The target is a MoaD/ThiS family protein from a Nitrososphaeria archaeon.

Target sequence: MVKVTVKAFATIREAIGEFGKISLEFPEQVTVKNLIEVLSKNFGEKFNSEVLDDNGLPKKTIKIFVNGRDIEFLDGLSTNLKDGDEVSLIPPIAGG

Starting nanobody, numbered sequentially along the chain: QVQLQESGGGSVQAGGSLKLSCAASGRLDDDYNMGWFRQAPGQDREFVATISWYGIRAYADSVKGRFTISRDNAKNTGYLQMNSLKPEDTAVYYCAAISTGDRRRRRYEYYWGQGTQVTVSS

This is the structural model for those sequences.
Amino acid sequence: MVKVTVKAFATIREAIGEFGKISLEFPEQVTVKNLIEVLSKNFGEKFNSEVLDDNGLPKKTIKIFVNGRDIEFLDGLSTNLKDGDEVSLIPPIAGG
Amino acid sequence: QVQLQESGGGSVQAGGSLKLSCAASGRLDDDYNMGWFRQAPGQDREFVATISWYGIRAYADSVKGRFTISRDNAKNTGYLQMNSLKPEDTAVYYCAAISTGDRRRRRYEYYWGQGTQVTVSS
């Protein structure tokens, strides 16, 4: 059992709920990509338009952090999530 | 085509427990997610919990640790165990089934139950 907390900010927060905080429980080890797919199905078009490109991958302008570390310095979307991990989804700042 | 029937709602005092059930019937051609949403008077419908076909669970922060979602795929039935209930949990609870209509375009189809009232008094 892997328990992950997701924190969404700004327009992504609006897409998933007023508080932007979701707890997920996975029966087995998962990646950041798997987590994004779950959110996509659960929150539908609002989430998808804010976070995903036309190919269903996260937009390059969206920042994804695991425990405060940008996944670009980890294994990207293939980064494995551990029990207690916190994943942050941060949309672009103006000018991006 | 898809029908959802909720049961298990009712009135309890704060600190009490209820278990909601949702039986799905009809043509469900894909591995679908089941979920619970709720709507209090004067508010928008809000996410409570979902469970995927493969057992992936998601919870709103306000219910984490108090609510447990589960499902029995053989019976096409989902359950929401609600413990440590608070007056702010008072709402109509709607069961949802979420299927992927067009996986390439991320077009999801939502099927809704009629709702079951949950009332928590202090």
């Amino acid at each position: 059992m892997v328990k992950v907390t997701v924190k969404a900010f700004a327009t992504i927060r609006e897409a998933i709920g007023e508080f932007g905080k979701i707890s997920l429980e996975f029966p087995e080890q998962v990646t950041v990509k798997n987590l994004i797919e779950v959110l996509s199905k659960n929150f539908g078009e609002k989430f998808n338009s804010e976070v995903l490109d036309d190919n269903g991958l996260p937009k390059k302008t969206i920042k994804i952090f695991v425990n405060g570390r940008d996944i670009e310095f980890l294994d990207g979307l293939s980064t494995n999530l551990k029990d207690g991990d916190e994943v942050s989804l941060i949309p672009p700042i103006a000018g991006g | 085509q898809v029908q959802l029937q909720e049961s298990g709602g009712g009135s309890v005092q704060a600190g009490g427990s209820l278990k909601l059930s949702c039986a799905a019937s009809g043509r469900l051609d894909d591995d679908y997610n089941m979920g619970w949403f709720r709507q209090a008077p004067g508010q928008d419908r809000e996410f409570v919990a979902t469970i995927s076909w493969y057992g992936i669970r998601a919870y709103a922060d306000s219910v984490k640790g108090r609510f447990t979602i589960s499902r029995d795929n053989a019976k096409n039935t989902g359950y929401l165990q609600m413990n440590s209930l608070k007056p702010e949990d008072t709402a109509v609870y709607y069961c949802a089934a979420i299927s992927t209509g067009d996986r390439r375009r991320r077009r999801y189809e939502y099927y809704w139950g009629q709702g079951t009232q949950v009332t928590v008094s202090s």

All structures and binding effects described here are computed, not measured.

The first candidate makes the edit G101->I in the binder's CDR3, where the glycine has no lasting contact with the target. Predicted affinity increases greatly, and this design becomes the reference, the best so far and the base for further edits. I101 has no lasting contact either, but other positions change. Binder S62 gains a hydrogen bond to target E18, binder R106 lies against target E37 and bonds to the backbone of target G56, and binder Y108 loses its hydrogen bond to target S40. The benefit is probably indirect: a branched residue in place of flexible glycine may hold the loop in a useful shape.

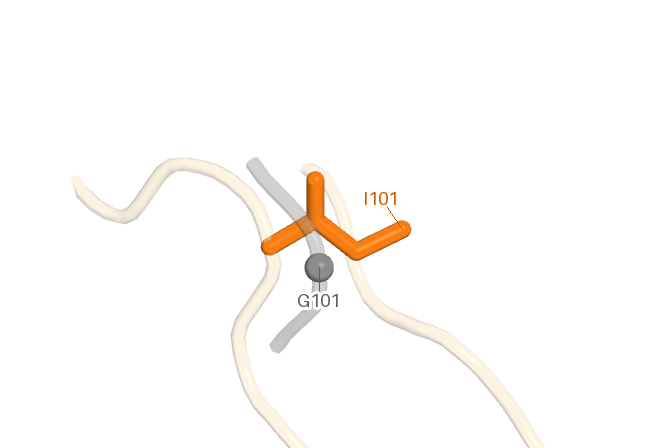
The G101->I site has no target residue near enough to draw; close-ups show old side chains in gray, new ones in orange and target residues in blue. In every panel, a dashed line is a polar contact in that particular model; a bond that most other predictions lack is treated as absent in the text.

Next come Y32->K in CDR1 with R57->Q and A58->L in CDR2. Y32 grazes target K41, R57 pairs backbone to backbone with target E25, and A58 rests on target L24. The combination is predicted to destabilize the complex severely and is dropped. No reliable bound arrangement emerges, so there are no new contacts to read. Leucine may be too large beside the paired strands, though the edits cannot be separated.

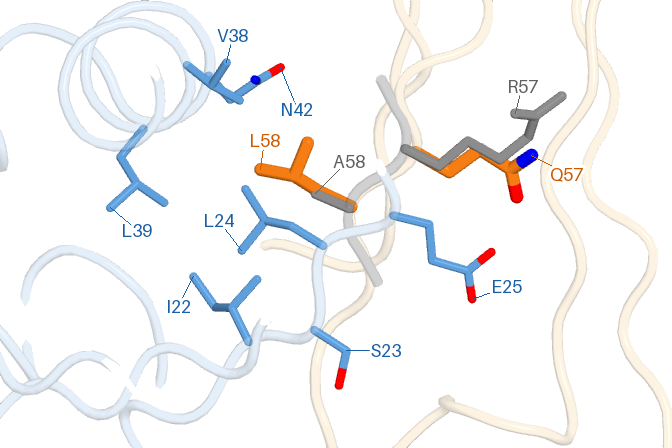
A58->L and R57->Q are shown with target residues including S23, L24 and E25.

Another candidate combines Y32->H with I98->P and R106->S in CDR3. Y32 lightly touches target K41, and I98 sits against it. R106 contacts target E37, L52 and G56, with a salt bridge to E37 and hydrogen bonds to target N48 and G56. The predicted effect is strongly negative, so the reference stays. The complex cannot be modelled with confidence. Proline could distort the base of CDR3, and serine would cover much less surface than arginine.

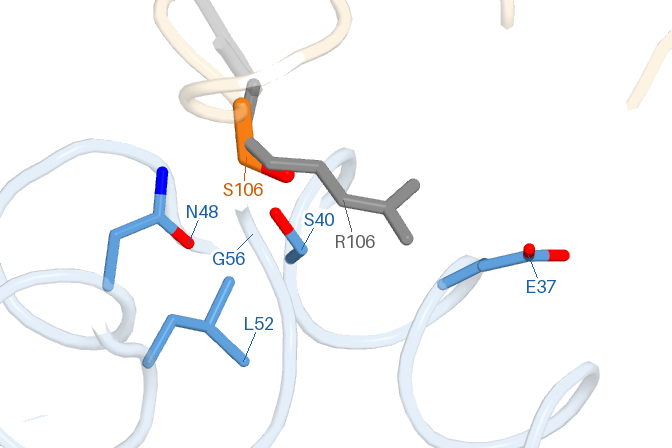
R106->S is shown among target E37, S40, N48, L52 and G56.

In CDR2, Y54->K and I56->V are tried together. Y54 only brushes target P27, while I56 lies on the hydrophobic side chains of target F26 and V38. Predicted binding is improved, and both edits enter the reference. K54 and V56 keep those same contacts, and binder Y108 regains its hydrogen bond to target S40. Valine may fit the patch more comfortably, or lysine may suit the nearby acidic target E25, but neither edit is tested alone.

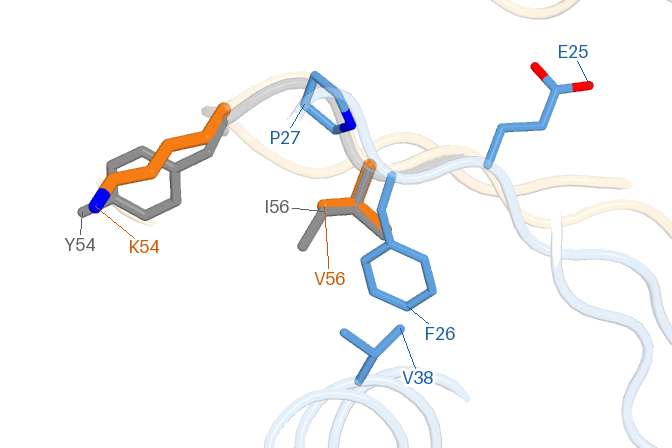
I56->V and Y54->K appear beside target E25, F26, P27 and V38.

Y59->D changes a CDR2 residue whose backbone pairs with that of target S23. Predicted affinity decreases sharply, and tyrosine is retained. D59 preserves the pairing, but hydrogen bonds disappear between binder Y108 and target S40 and between binder Y110 and the backbone of target G44. Aspartate is a poor strand former and brings negative charge near target E25, either of which could unsettle the binder's position.

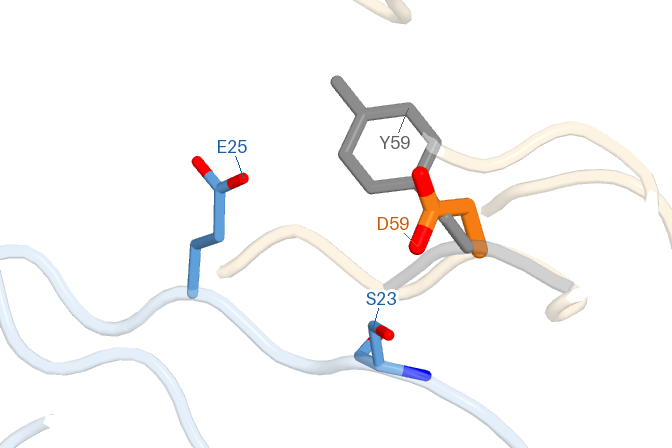
Y59->D is shown with target S23 and E25.

The edit R104->K sits in CDR3, where the arginine makes only glancing contact with target N55 and G56. Predicted binding is essentially unchanged, and the reference keeps R104. Lysine touches the same residues just as lightly, although binder Y110 loses its bond to target G44. Either positive side chain seems acceptable at this peripheral site.

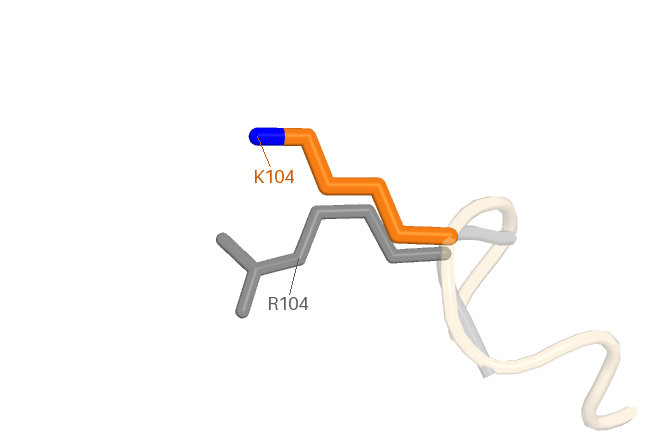
R104->K is shown with no target residue close enough to draw.

Back in CDR2, K54->R replaces the lysine that skims target P27. The predicted effect is about neutral, so K54 stays. Arginine makes the same faint contact, which suggests that the exact shape of a positive side chain matters little here.

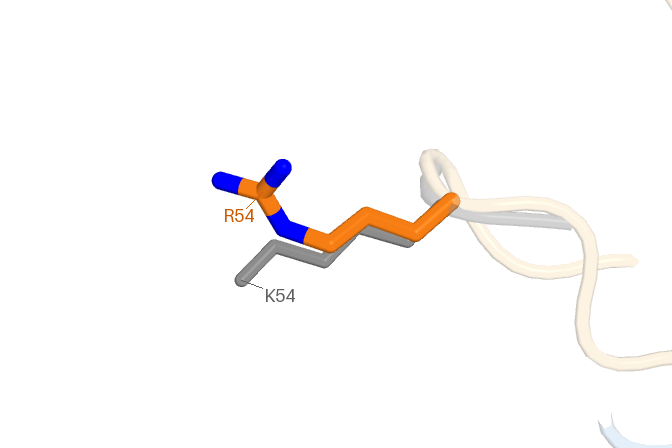
K54->R appears without target residues, none being within drawing distance.

T50->L alters a CDR2 threonine that both presses against target N42 and hydrogen bonds to it. Predicted binding is greatly reduced, and the edit is discarded. The model finds no trustworthy placement for the binder. Leucine lacks the hydroxyl and adds bulk, so this site probably needs a small polar side chain to meet the asparagine's amide.

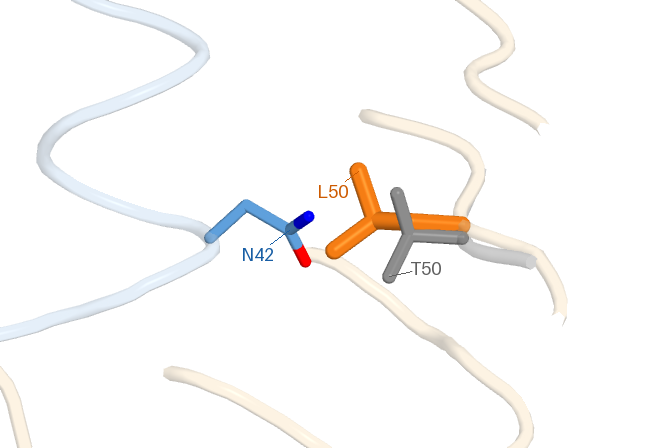
T50->L is shown next to target N42.

In CDR3, Y110->L replaces a tyrosine that hydrogen bonds to the backbone of target K41 and G44. This is predicted to destabilize the complex markedly, and Y110 remains. Leucine makes no persistent target contact. Binder D61 also loses its salt bridge to target K21 and binder Y108 its bond to target S40, while binder R106 gains contact with target G56. The likely problem is that leucine has neither the reach nor the polar group to engage the target backbone.

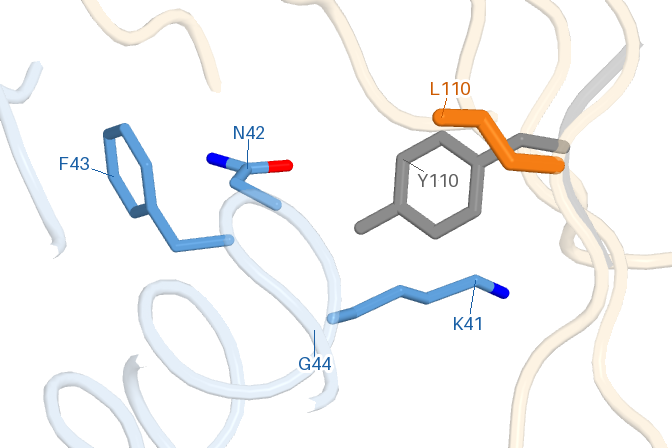
Y110->L is shown with target K41, N42, F43 and G44.

The following candidate carries V56->I, R106->F and Y110->H. V56 covers target F26 and V38, and Y110 bonds to the backbone of target K41 and G44. R106 lies along target E37 and L52, forming a salt bridge with the former, and its backbone bonds to target N48. Predicted affinity decreases steeply, and nothing is kept. There is no dependable bound structure to inspect. Since isoleucine at 56 is compatible with the earlier complexes, suspicion falls more on the rigid ring at 106 or the shorter side chain at 110.

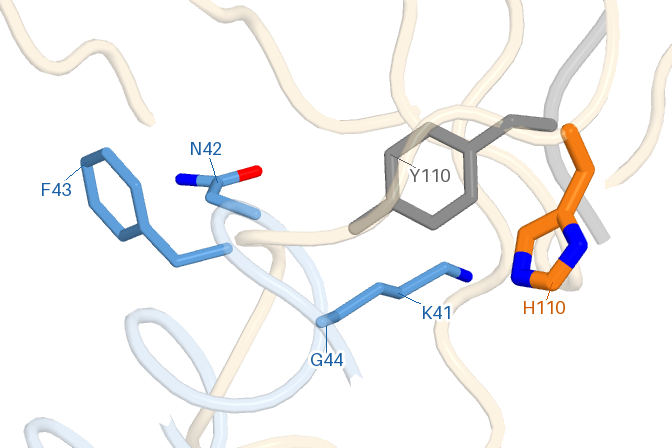
Y110->H is laid onto the reference's pose, beside target K41, N42, F43 and G44.

N33->D, G55->E and R106->L span all three CDRs. N33 leans on target K41 and hydrogen bonds to target N42, G55 grazes target E25 and P27, and R106 engages target E37, N48 and L52. The predicted effect is negative, leaving the reference in place. D33 trades the bond to target N42 for a salt bridge with target K41, E55 stays peripheral, and L106 rests only on target G56. Binder Y108 and Y110 lose their bonds to target S40 and G44, respectively. The new salt bridge may be outweighed by the lost contacts at 106 or by placing an acid near target E25.

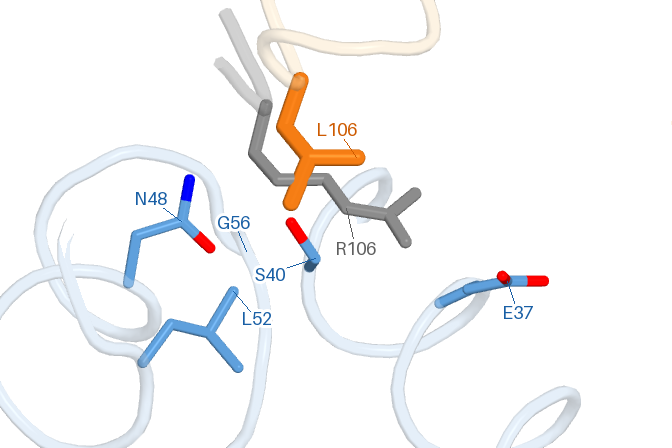
R106->L appears among target E37, S40, N48, L52 and G56.

Now D31->E and N33->H in CDR1 are combined with Y59->T. The D31 backbone bonds to target K41, N33 contacts target K41 and N42, and Y59 pairs with the backbone of target S23. Predicted binding is reduced, so these edits are left behind. All three new residues preserve the old contacts, and binder R57 even gains a salt bridge to target E25. The contacts do not explain this result.

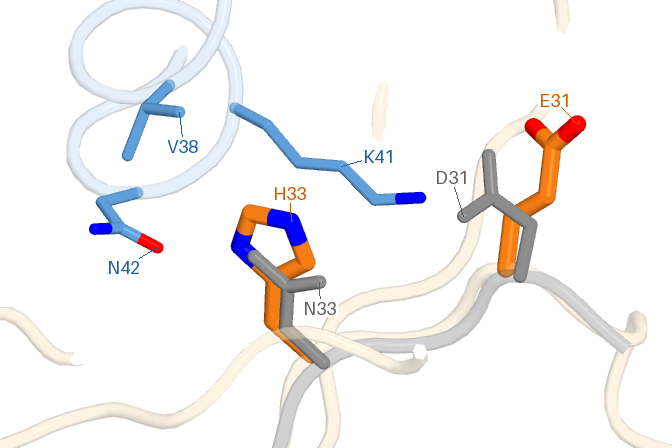
N33->H and D31->E are shown with target V38, K41 and N42.

Another set is A58->T, R104->W and Y110->F. A58 sits against target L24, R104 brushes target N55 and G56, and Y110 bonds to the backbone of target K41 and G44. Together they are predicted to destabilize the complex greatly, and the reference stands. The binding geometry is too uncertain to interpret. Phenylalanine lacks tyrosine's hydrogen bonding hydroxyl, a plausible cause, but added bulk at 58 or 104 could also contribute.

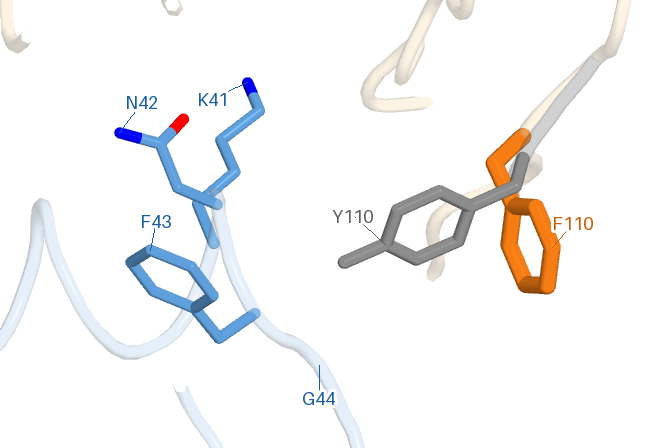
Y110->F is overlaid on the reference's pose, with target K41, N42, F43 and G44.

R57->Y, Y59->F and Y110->R all change residues that bond to target backbone: R57 to E25, Y59 to S23, and Y110 to K41 and G44. Predicted affinity decreases, and none is adopted. The strand pairing survives, Y57 adds contact with target E25, and R110 bonds to the backbone of target N42 and F43 while lying against the latter. However, binder D61 loses its salt bridge to target K21, and binder Y108 its bond to target S40. Both losses also occur with Y110->L, hinting that tyrosine at 110 helps seat the wider interface.

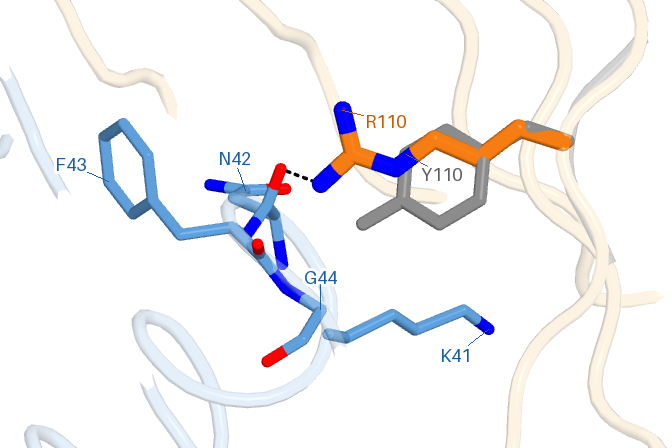
Y110->R is shown beside target K41, N42, F43 and G44.

The next pair is G55->R in CDR2 and I98->L in CDR3. G55 scarcely contacts target E25 and P27, while I98 rests against target K41. The predicted effect is large and negative, and both edits are dropped. No convincing bound model results. Glycine may allow a turn that arginine strains, or leucine's different branching may fit poorly against target K41.

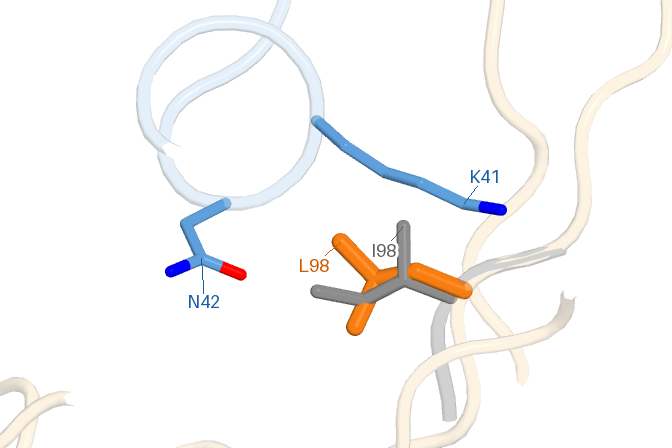
I98->L is shown with target K41 and N42.

R57->K is then paired with Y108->Q in CDR3. R57 pairs with the backbone of target E25, and Y108 lies across target S40 and K41, hydrogen bonding to the serine. Predicted binding is much reduced, so the reference holds. K57 keeps the pairing, while Q108 still touches target K41 but leaves S40 and bonds to target N48. Binder R106 gains contact with target G56 at the expense of target L52 and the E37 salt bridge, and binder Y110 loses its bond to target K41. With the disruption concentrated in CDR3, the missing aromatic ring is the likelier cause.

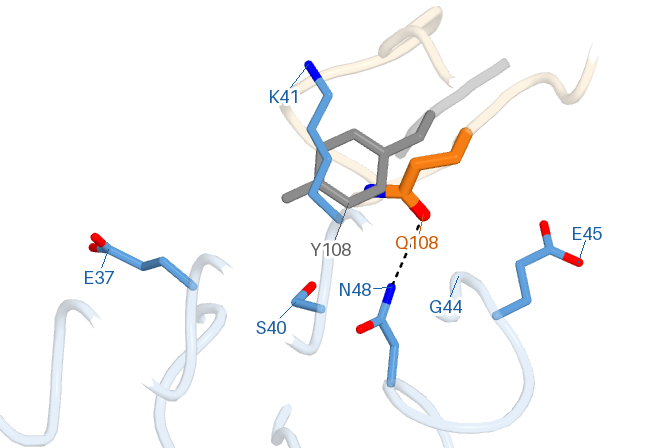
Y108->Q appears with target residues including S40, K41 and N48.

A further candidate joins N33->T in CDR1 with S99->Q and R106->M in CDR3. N33 contacts target K41 and N42, S99 has no stable target contact, and R106 engages target E37, N48 and L52. This set is predicted to stabilize the complex and becomes the reference. T33 stays against target K41 and now hydrogen bonds to it instead of N42, while Q99 remains without a steady partner. M106 gives up the salt bridge but covers target E37, S40 and L52 and keeps the backbone bond to target N48. Binder T100 and Y108 lose their hydrogen bonds to target K41 and S40, respectively. Methionine may reproduce arginine's long, flexible stem in a way that serine, leucine and phenylalanine cannot, though no edit at 106 is tested alone.

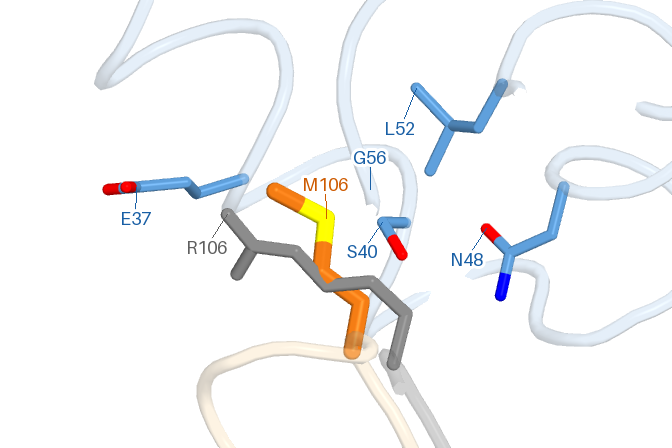
R106->M is shown among target E37, S40, N48, L52 and G56.

That candidate is the best overall, with predicted binding greatly improved over the start and a confidently modelled interface. It carries N33->T, Y54->K, I56->V, S99->Q, G101->I and R106->M.

Final sequence: QVQLQESGGGSVQAGGSLKLSCAASGRLDDDYTMGWFRQAPGQDREFVATISWKGVRAYADSVKGRFTISRDNAKNTGYLQMNSLKPEDTAVYYCAAIQTIDRRRMRYEYYWGQGTQVTVSS

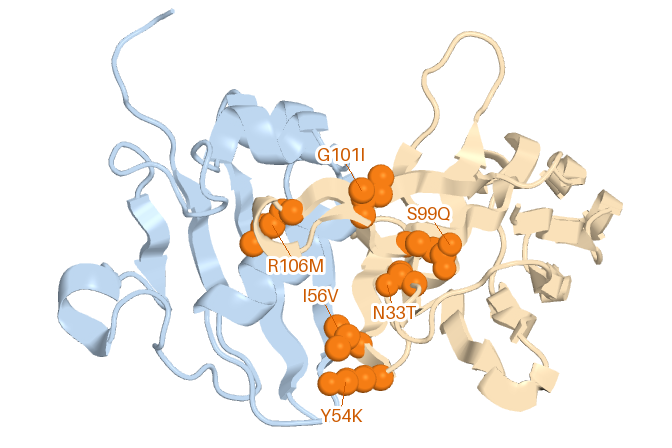
The whole final complex is shown with the target in pale blue, the binder in pale orange and side chains that differ from the start as orange spheres.

Against this target, the predictions favor a binder that grips both a strand and a helix. Binder R57, Y59 and D61 pair through their backbones with target E25, S23 and K21, and D61 adds a salt bridge to that lysine. Hydrophobic side chains support the pairing, with binder V56 on target F26 and V38 and framework F47 on target I22, N42 and F43.

At the helix, the predictions favor small polar residues at binder 33 and 50 to bond with target K41 and N42, with binder I98 and the ring of Y108 against K41. Binder 110 does best as a tyrosine reaching the target backbone. Position 106 appears to want a long, flexible side chain over target E37 and L52, and it need not be charged. Isoleucine is strongly favored over glycine at binder 101 despite having no steady contact, while 54 and 104 accept either lysine or arginine.

The clearest things to avoid in the binder are leucine at 50 or 110 and aspartate at 59. Combined edits also argue, less directly, against enlarging G55 or A58 and against replacing I98 or Y108. An added salt bridge is no guarantee of better predicted binding, and preserving the fit around target K41 and N42 appears to matter more.